Student: The target is Immunity protein 30 domain-containing protein from Enterocloster aldenensis: MVTYSNAEKKIVESGADAIHKVLAGDDADAKERLLLCLDYYLDPYYKNTLPYESEIIKLLEHVIISGNPLSVKEDALNLLTSYAYPPFYILEQNLGQIEDQLMPDVMYALNMGRSDGLLHALLD

The starting binder is a nanobody: QVQLVESGGGLVQAGGSLRLSCGASGTIFNIYRMGWYRQASGKQRELVASITSDGRTEYADSVKGRFTISRDNAKNTVYLQMNSLKPEDTAVYYCKADREYGGEYFLYWGQGTQVTVSS

In silico complex, binder last:
């Protein structure tokens, strides 16, 4: 459905501040293109390495808890569950801001690599 | 536009075999790089195997010699033959297609198919 171009690649390669400016803005289509482009940098097939990958992960968490369209949040969450792993402290501290539709996948993300029990306690 | 649908997953005993299929809609399937990825519960998604449009393959070390990726461009289908299956191969398996055309990048994921390998 959505595609990205070399314009998005230049943004990602410019650093975490450039990524943040797009994700904090109000252009949902630009956010979707940038999120789709991040797959290229996070998928191990392409063997990319970014020194600010941990900052990108935090920015993805912020997208999910912010006032973004559901489709943008879904794309950010798919990147987290596909390519990252906990702790996701920003999500943990802001569960009340997460739509019910996203909650199953958010809880999956929070419990990746953990014993059961923490997720149950947080939901209760 | 490309839609990917995986099939062939299921429950199998350790040492057994399964063949996964990923059917793609579209008339230019043969120009896409295709990949199989898997995600075990609570783990990151990992690359399993890939095949370029011209047939070059790569495999994760954990599956080399046991798994084979292939493509049938006439049927718009990519396959993953999985032999000598181990419990560690238990995961949801996803098909991915991607390419660049005219300065635009196209990326599609399938919905996934569950593979469960019992001891």
């Amino acid at each position: 459905m959505v595609t990205y171009s070399n314009a998005e690649k230049k943004i990602v390669e410019s650093g975490a501040d450039a990524i943040h400016k797009v994700l904090a803005g109000d252009d949902a289509d630009a956010k979707e293109r940038l999120l789709l482009c991040l797959d290229y940098y996070l998928d191990p097939y392409y063997k990319n390495t970014l020194p600010y990958e941990s900052e990108i992960i935090k920015l993805l968490e912020h997208v999910i808890i912010s006032g973004n369209p559901l489709s943008v949040k879904e794309d950010a969450l798919n990147l987290l569950t596909s390519y990252a792993y906990p702790p996701f402290y920003i999500l943990e501290q802001n569960l009340g801001q997460i739509e019910d539709q996203l909650m199953p996948d958010v809880m999956y993300a929070l419990n990746m690599g953990r014993s059961d029990g923490l997720l149950h306690a947080l939901l209760d | 536009q490309v839609q990917l649908v995986e099939s062939g997953g299921g429950l199998v005993q350790a040492g057994g075999s399964l063949r996964l299929s990923c059917g793609a809609s579209g008339t230019i399937f043969n120009i896409y790089r295709m990949g199989w990825y898997r995600q075990a519960s609570g783990k990151q998604r990992e690359l399993v195997a890939s095949i370029t449009s011209d047939g070059r393959t790569e495999y994760a070390d954990s599956v080399k010699g046991r798994f084979t990726i292939s493509r049938d461009n006439a049927k718009n289908t990519v396959y993953l033959q999985m032999n000598s299956l181990k419990p560690e191969d238990t995961a949801v398996y996803y098909c991915k297609a991607d390419r660049e055309y005219g300065g635009e990048y196209f990326l599609y994921w399938g919905q996934g198919t569950q593979v469960t390998v019992s001891s």

Where do they meet?

Tutor: Every structure and binding outcome here is computed rather than measured. Numbering runs sequentially along each chain. The binder's CDR3 lies against the target's N-terminal stretch and its Leu36, Asp39, Asp43 and Tyr46. Binder Arg33, Leu47 and Ser50 surround target Tyr45, while the framework reaches target Thr81 to Tyr85 and Tyr108.

Student: Does the first substitution, S50F, favour binding or disfavour it?

Tutor: It strongly disfavours it, by prediction. In CDR2, the small Ser50 rests against target Tyr45; with phenylalanine, no reliable complex emerges. The ring probably lacks room.

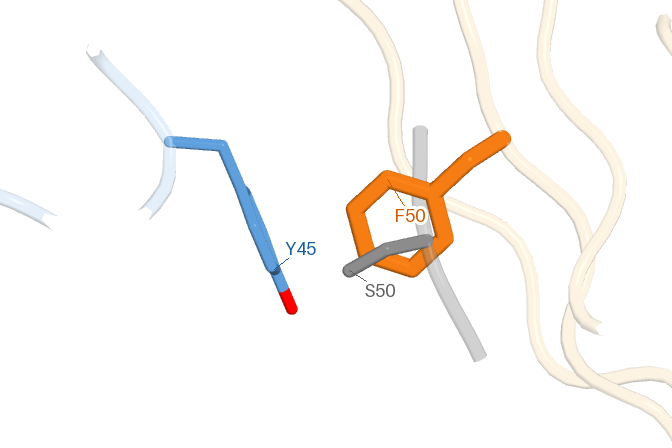
S50F beside target Tyr45, with the old side chain gray, the new one orange and the target blue. Dashes in these pictures mark polar contacts in a single prediction; the discussion ignores those that don't recur across predictions.

Student: Does L107E compromise binding relative to the baseline?

Tutor: Yes, predicted binding suffers badly. Leu107 in CDR3 lies against target Leu36 and Asp39, and the variant cannot be placed confidently. Glutamate presumably sacrifices hydrophobic contact and repels the aspartate.

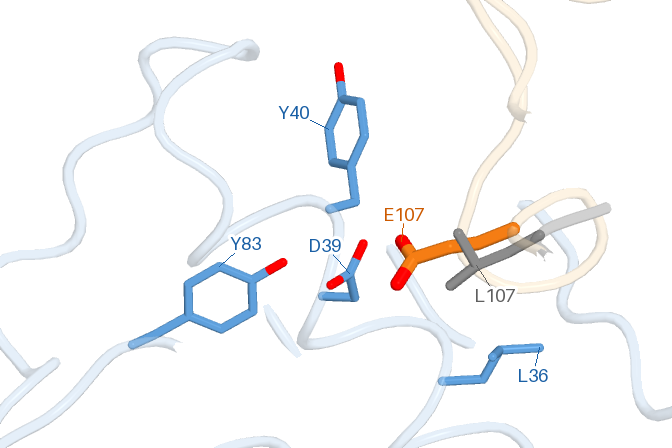
L107E laid onto the earlier pose, near target Leu36, Asp39, Tyr40 and Tyr83.

Student: Are Y32N, Y105F and F106Y likely to make the binder stickier?

Tutor: Yes, it is predicted to be stickier, and this becomes the baseline. Binder Phe105 loses tyrosine's hydrogen bond to target Asn6 but keeps its backbone bond to Tyr4 and its packing against Tyr4, Ser5 and Lys9. Binder Tyr106 reaches target Met1 as well as Thr3, and hydrogen bonds appear elsewhere to target Thr3 and Tyr108. Binder position 32 makes no lasting contact either way. No single substitution can take the credit.

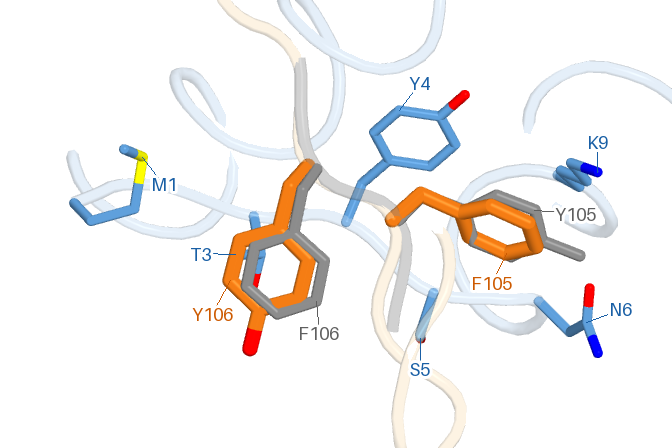
Y105F and F106Y with target Met1, Thr3, Tyr4, Ser5, Asn6 and Lys9.

Student: In which direction do R33Y, E58N and K96N push binding?

Tutor: Sharply downward in the prediction, leaving no dependable pose. Binder Arg33 touched target Tyr45, binder Glu58 paired with target Lys47, and binder Lys96 with target Asp39 and Asp43. Removing those salt bridges is a plausible cause, though the three effects cannot be separated.

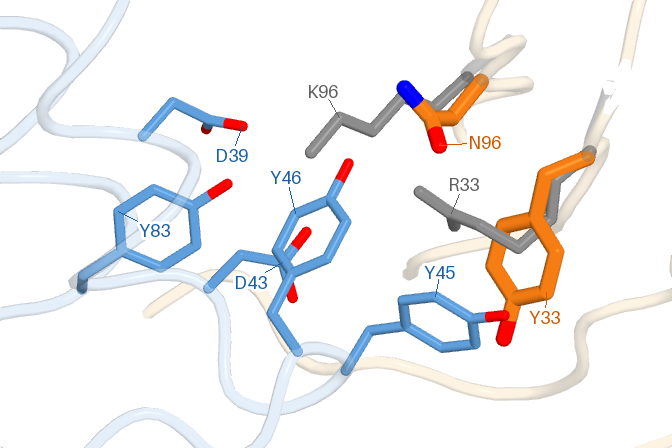
K96N and R33Y laid onto the earlier pose, near target Asp39, Asp43, Tyr45 and Tyr46.

Student: Should R33M go into the affinity-maturation round?

Tutor: Yes; it boosts modelled binding and joins the baseline. Met33 in CDR1 keeps arginine's contact with target Tyr45, and binder Gln44 gains one with target Met112. A flexible, uncharged chain may suit the tyrosine ring better.

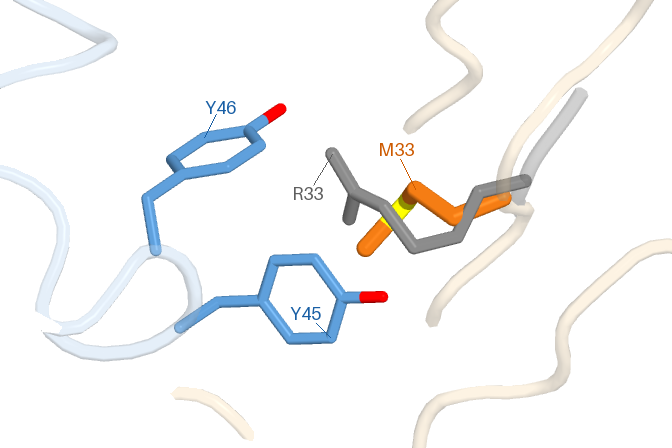
R33M beside target Tyr45 and Tyr46.

Student: Do M33I, F105I and Y106N favour binding or disfavour it?

Tutor: They are predicted to disfavour it heavily. The old residues covered target Tyr45 and the N-terminal stretch; the variant finds no convincing placement. Losing two aromatic rings might matter, but so might branching at binder position 33.

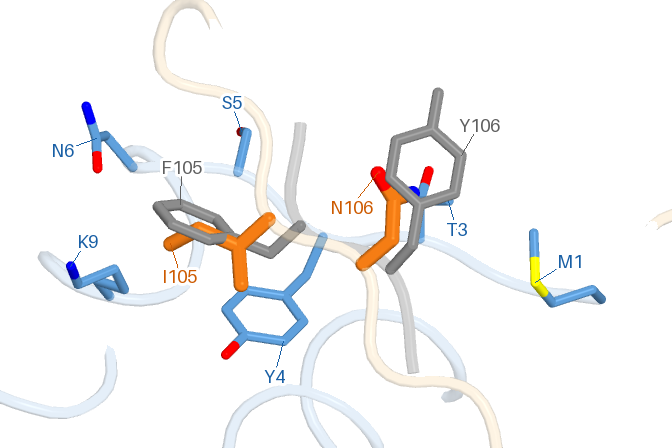
F105I and Y106N with target Met1, Thr3, Tyr4, Ser5, Asn6 and Lys9.

Student: Does Y106R compromise binding?

Tutor: Yes, severely, as computed. Yet binder Arg106 touches target Met1 and Thr3 just as tyrosine did, so the contacts don't explain it. Positive charge may be unwelcome here.

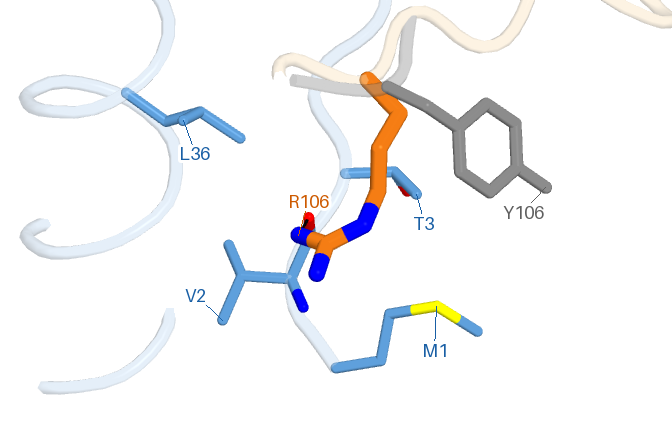
Y106R near target Met1, Val2, Thr3 and Leu36.

Student: Are T52V, F105H and Y106F likely to make the binder stickier?

Tutor: No, it is expected to be far less sticky. Binder position 52 only grazes target Tyr45 either way. His105 keeps the backbone bond to target Tyr4 but loses Asn6, and Phe106 loses target Met1. Target Asp39 swaps its salt bridge from binder Lys96 to Arg45. Poorer CDR3 packing could be responsible, though this trial isolates nothing.

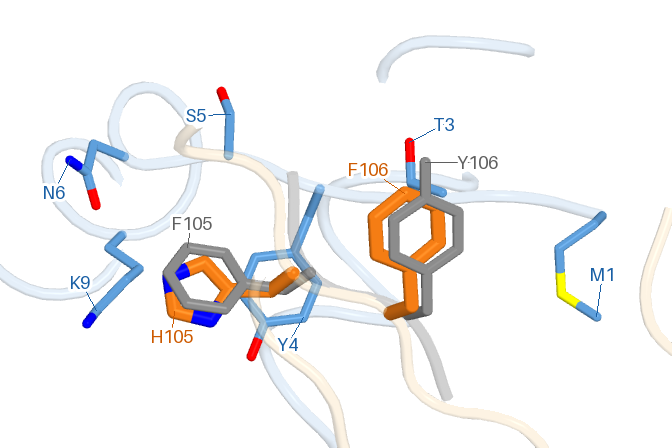
F105H and Y106F with target Met1, Thr3, Tyr4, Ser5, Asn6 and Lys9.

Student: In which direction do M33R, R56S and F105Y push binding?

Tutor: Downward, by prediction. Binder Arg33 adds a hydrogen bond to target Tyr45, Tyr105 adds bonds to target Asn6 and Lys9, and binder position 56 remains without stable contact. Extra hydrogen bonds need not help, perhaps because polar groups must shed water to form them.

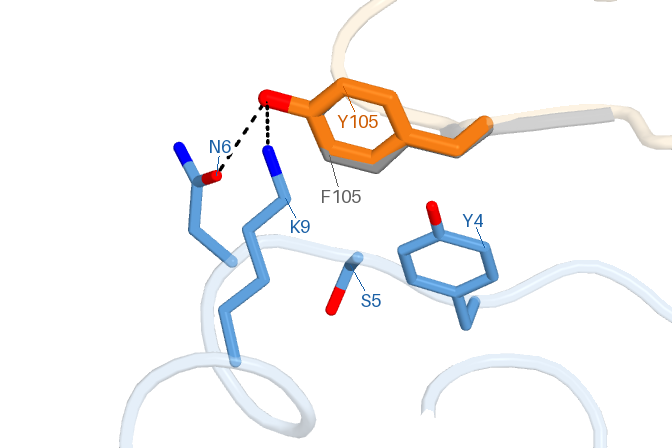
F105Y beside target Tyr4, Ser5, Asn6 and Lys9.

Student: Should R99S go into the maturation round?

Tutor: Yes; computed binding improves, so it enters the baseline. Neither residue at this CDR3 position holds a target contact, and binder Gln44 loses target Met112, so the contacts offer no explanation. An effect on loop shape or charge is possible.

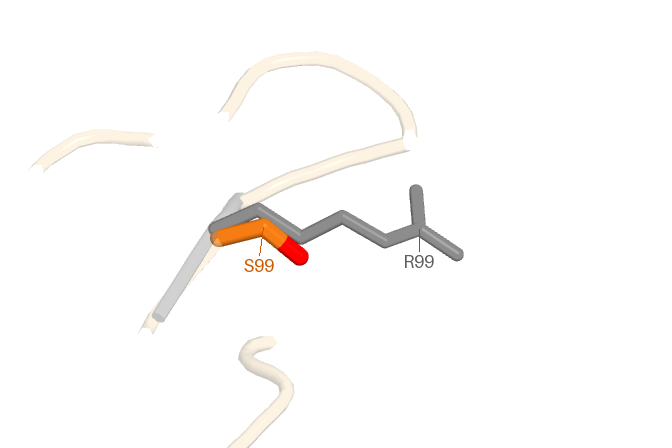
R99S, with no target residue close enough to draw.

Student: Does Y106I favour binding or disfavour it?

Tutor: It disfavours it in the prediction. Binder Ile106 still meets target Met1 and Thr3, but a branched chain may fit there less comfortably than a flat ring.

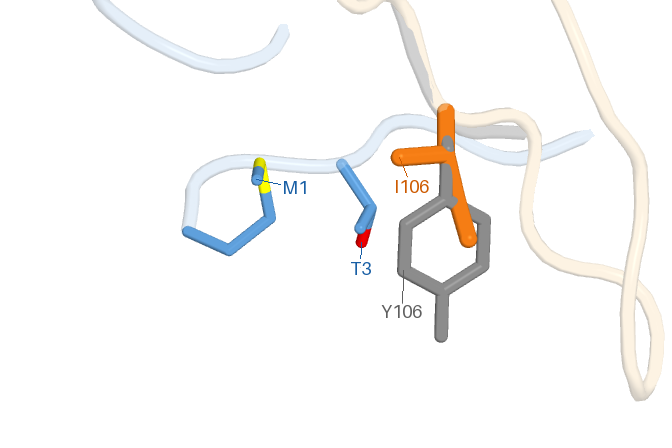
Y106I beside target Met1 and Thr3.

Student: Does D98I compromise binding relative to the baseline?

Tutor: Yes, the predicted loss is large. Asp98 in CDR3 nestles against target Tyr46 and hydrogen-bonds to it. Isoleucine's side chain cannot make that bond, which may be why no trustworthy pose remains.

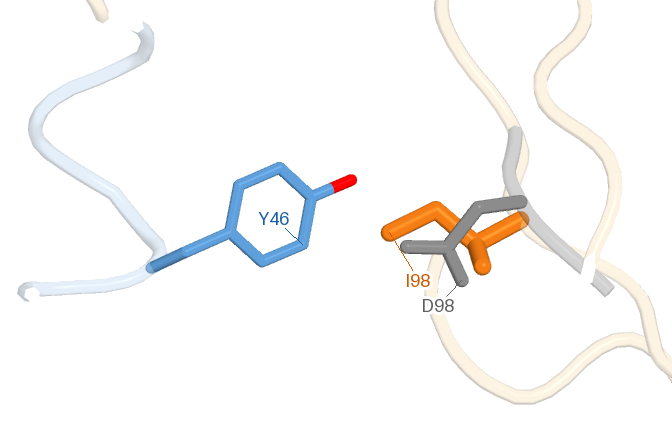
D98I laid onto the earlier pose, beside target Tyr46.

Student: Is Y106V likely to make the binder stickier?

Tutor: No, less sticky, as modelled. Valine retains the contacts with target Met1 and Thr3, but binder Phe105 loses target Asn6. Target Asp39 also loses its salt bridge with binder Lys96 while gaining a hydrogen bond from Trp109. As with isoleucine, branching near the backbone may disturb the loop.

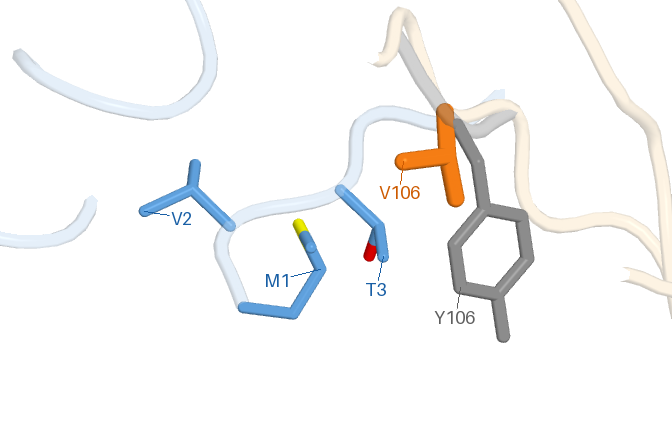
Y106V near target Met1, Val2 and Thr3.

Student: In which direction does S50T push binding?

Tutor: Nowhere; predicted binding stays about level, and the baseline keeps serine. Threonine also rests against target Tyr45, while framework contacts shift, gaining target Thr81 and Met112 interactions and losing some at Tyr83 and Ala84. An extra methyl apparently fits.

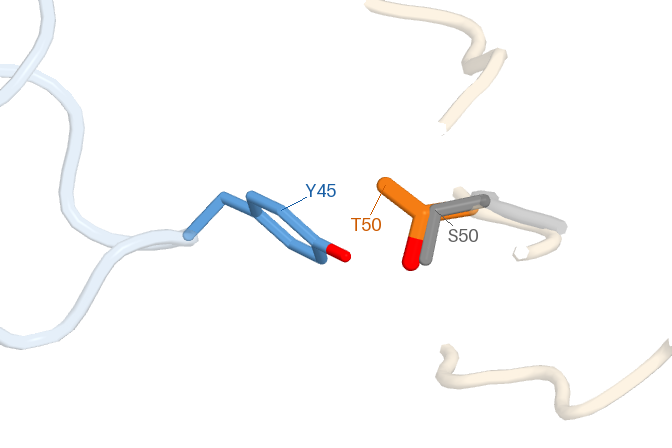
S50T beside target Tyr45.

Student: Should Y106G go into the maturation round?

Tutor: Optional; modelled binding seems unaffected, and tyrosine stays. Glycine gives up the packing against target Met1 and merely brushes Val2 and Thr3. Binder Lys96 loses its bridge to target Asp39, while new contacts form with target Tyr46, Ser82 and Met112. These may compensate, and an ill-fitting side chain seems costlier here than none.

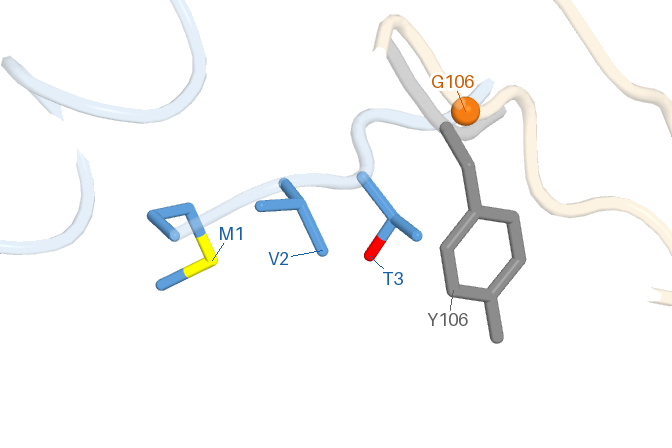
Y106G near target Met1, Val2 and Thr3.

Student: Which design comes out best?

Tutor: The one carrying Y32N, R33M, R99S, Y105F and F106Y, predicted to bind far better than the start, with a confident interface: QVQLVESGGGLVQAGGSLRLSCGASGTIFNINMMGWYRQASGKQRELVASITSDGRTEYADSVKGRFTISRDNAKNTVYLQMNSLKPEDTAVYYCKADSEYGGEFYLYWGQGTQVTVSS

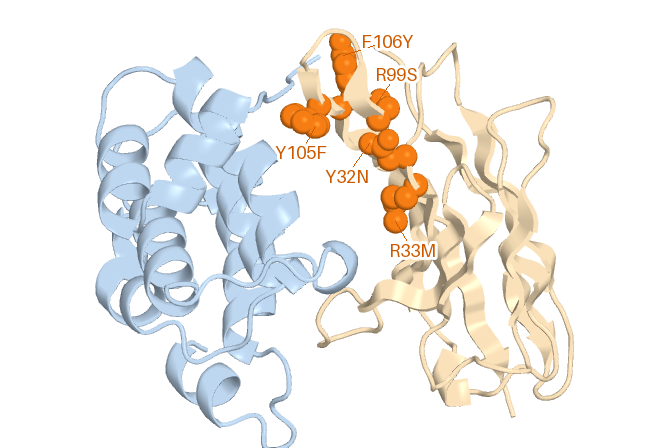
The final complex, with the target pale blue, the binder pale orange and the changed side chains as orange spheres.

Student: What does this target want from a binder?

Tutor: The predictions favour hydrophobic Leu107 against target Leu36, hydrogen-bonding Asp98 at target Tyr46, and methionine at binder position 33 with a small residue at 50 around target Tyr45. They also prefer serine to arginine at binder position 99.

Evidence from combined substitutions supports binder Phe105 along the target's N-terminal stretch, and Lys96 and Glu58 opposite target Asp43 and Lys47. Framework Tyr37, Gln39 and Gly42 to Arg45 supply hydrogen bonds, though no trial varies them.

At binder position 106, tyrosine or glycine is favoured over valine, isoleucine and especially arginine. Elsewhere on the binder, the predictions argue against a bulky ring at 50, an acid at 107 and a hydrophobic replacement for Asp98.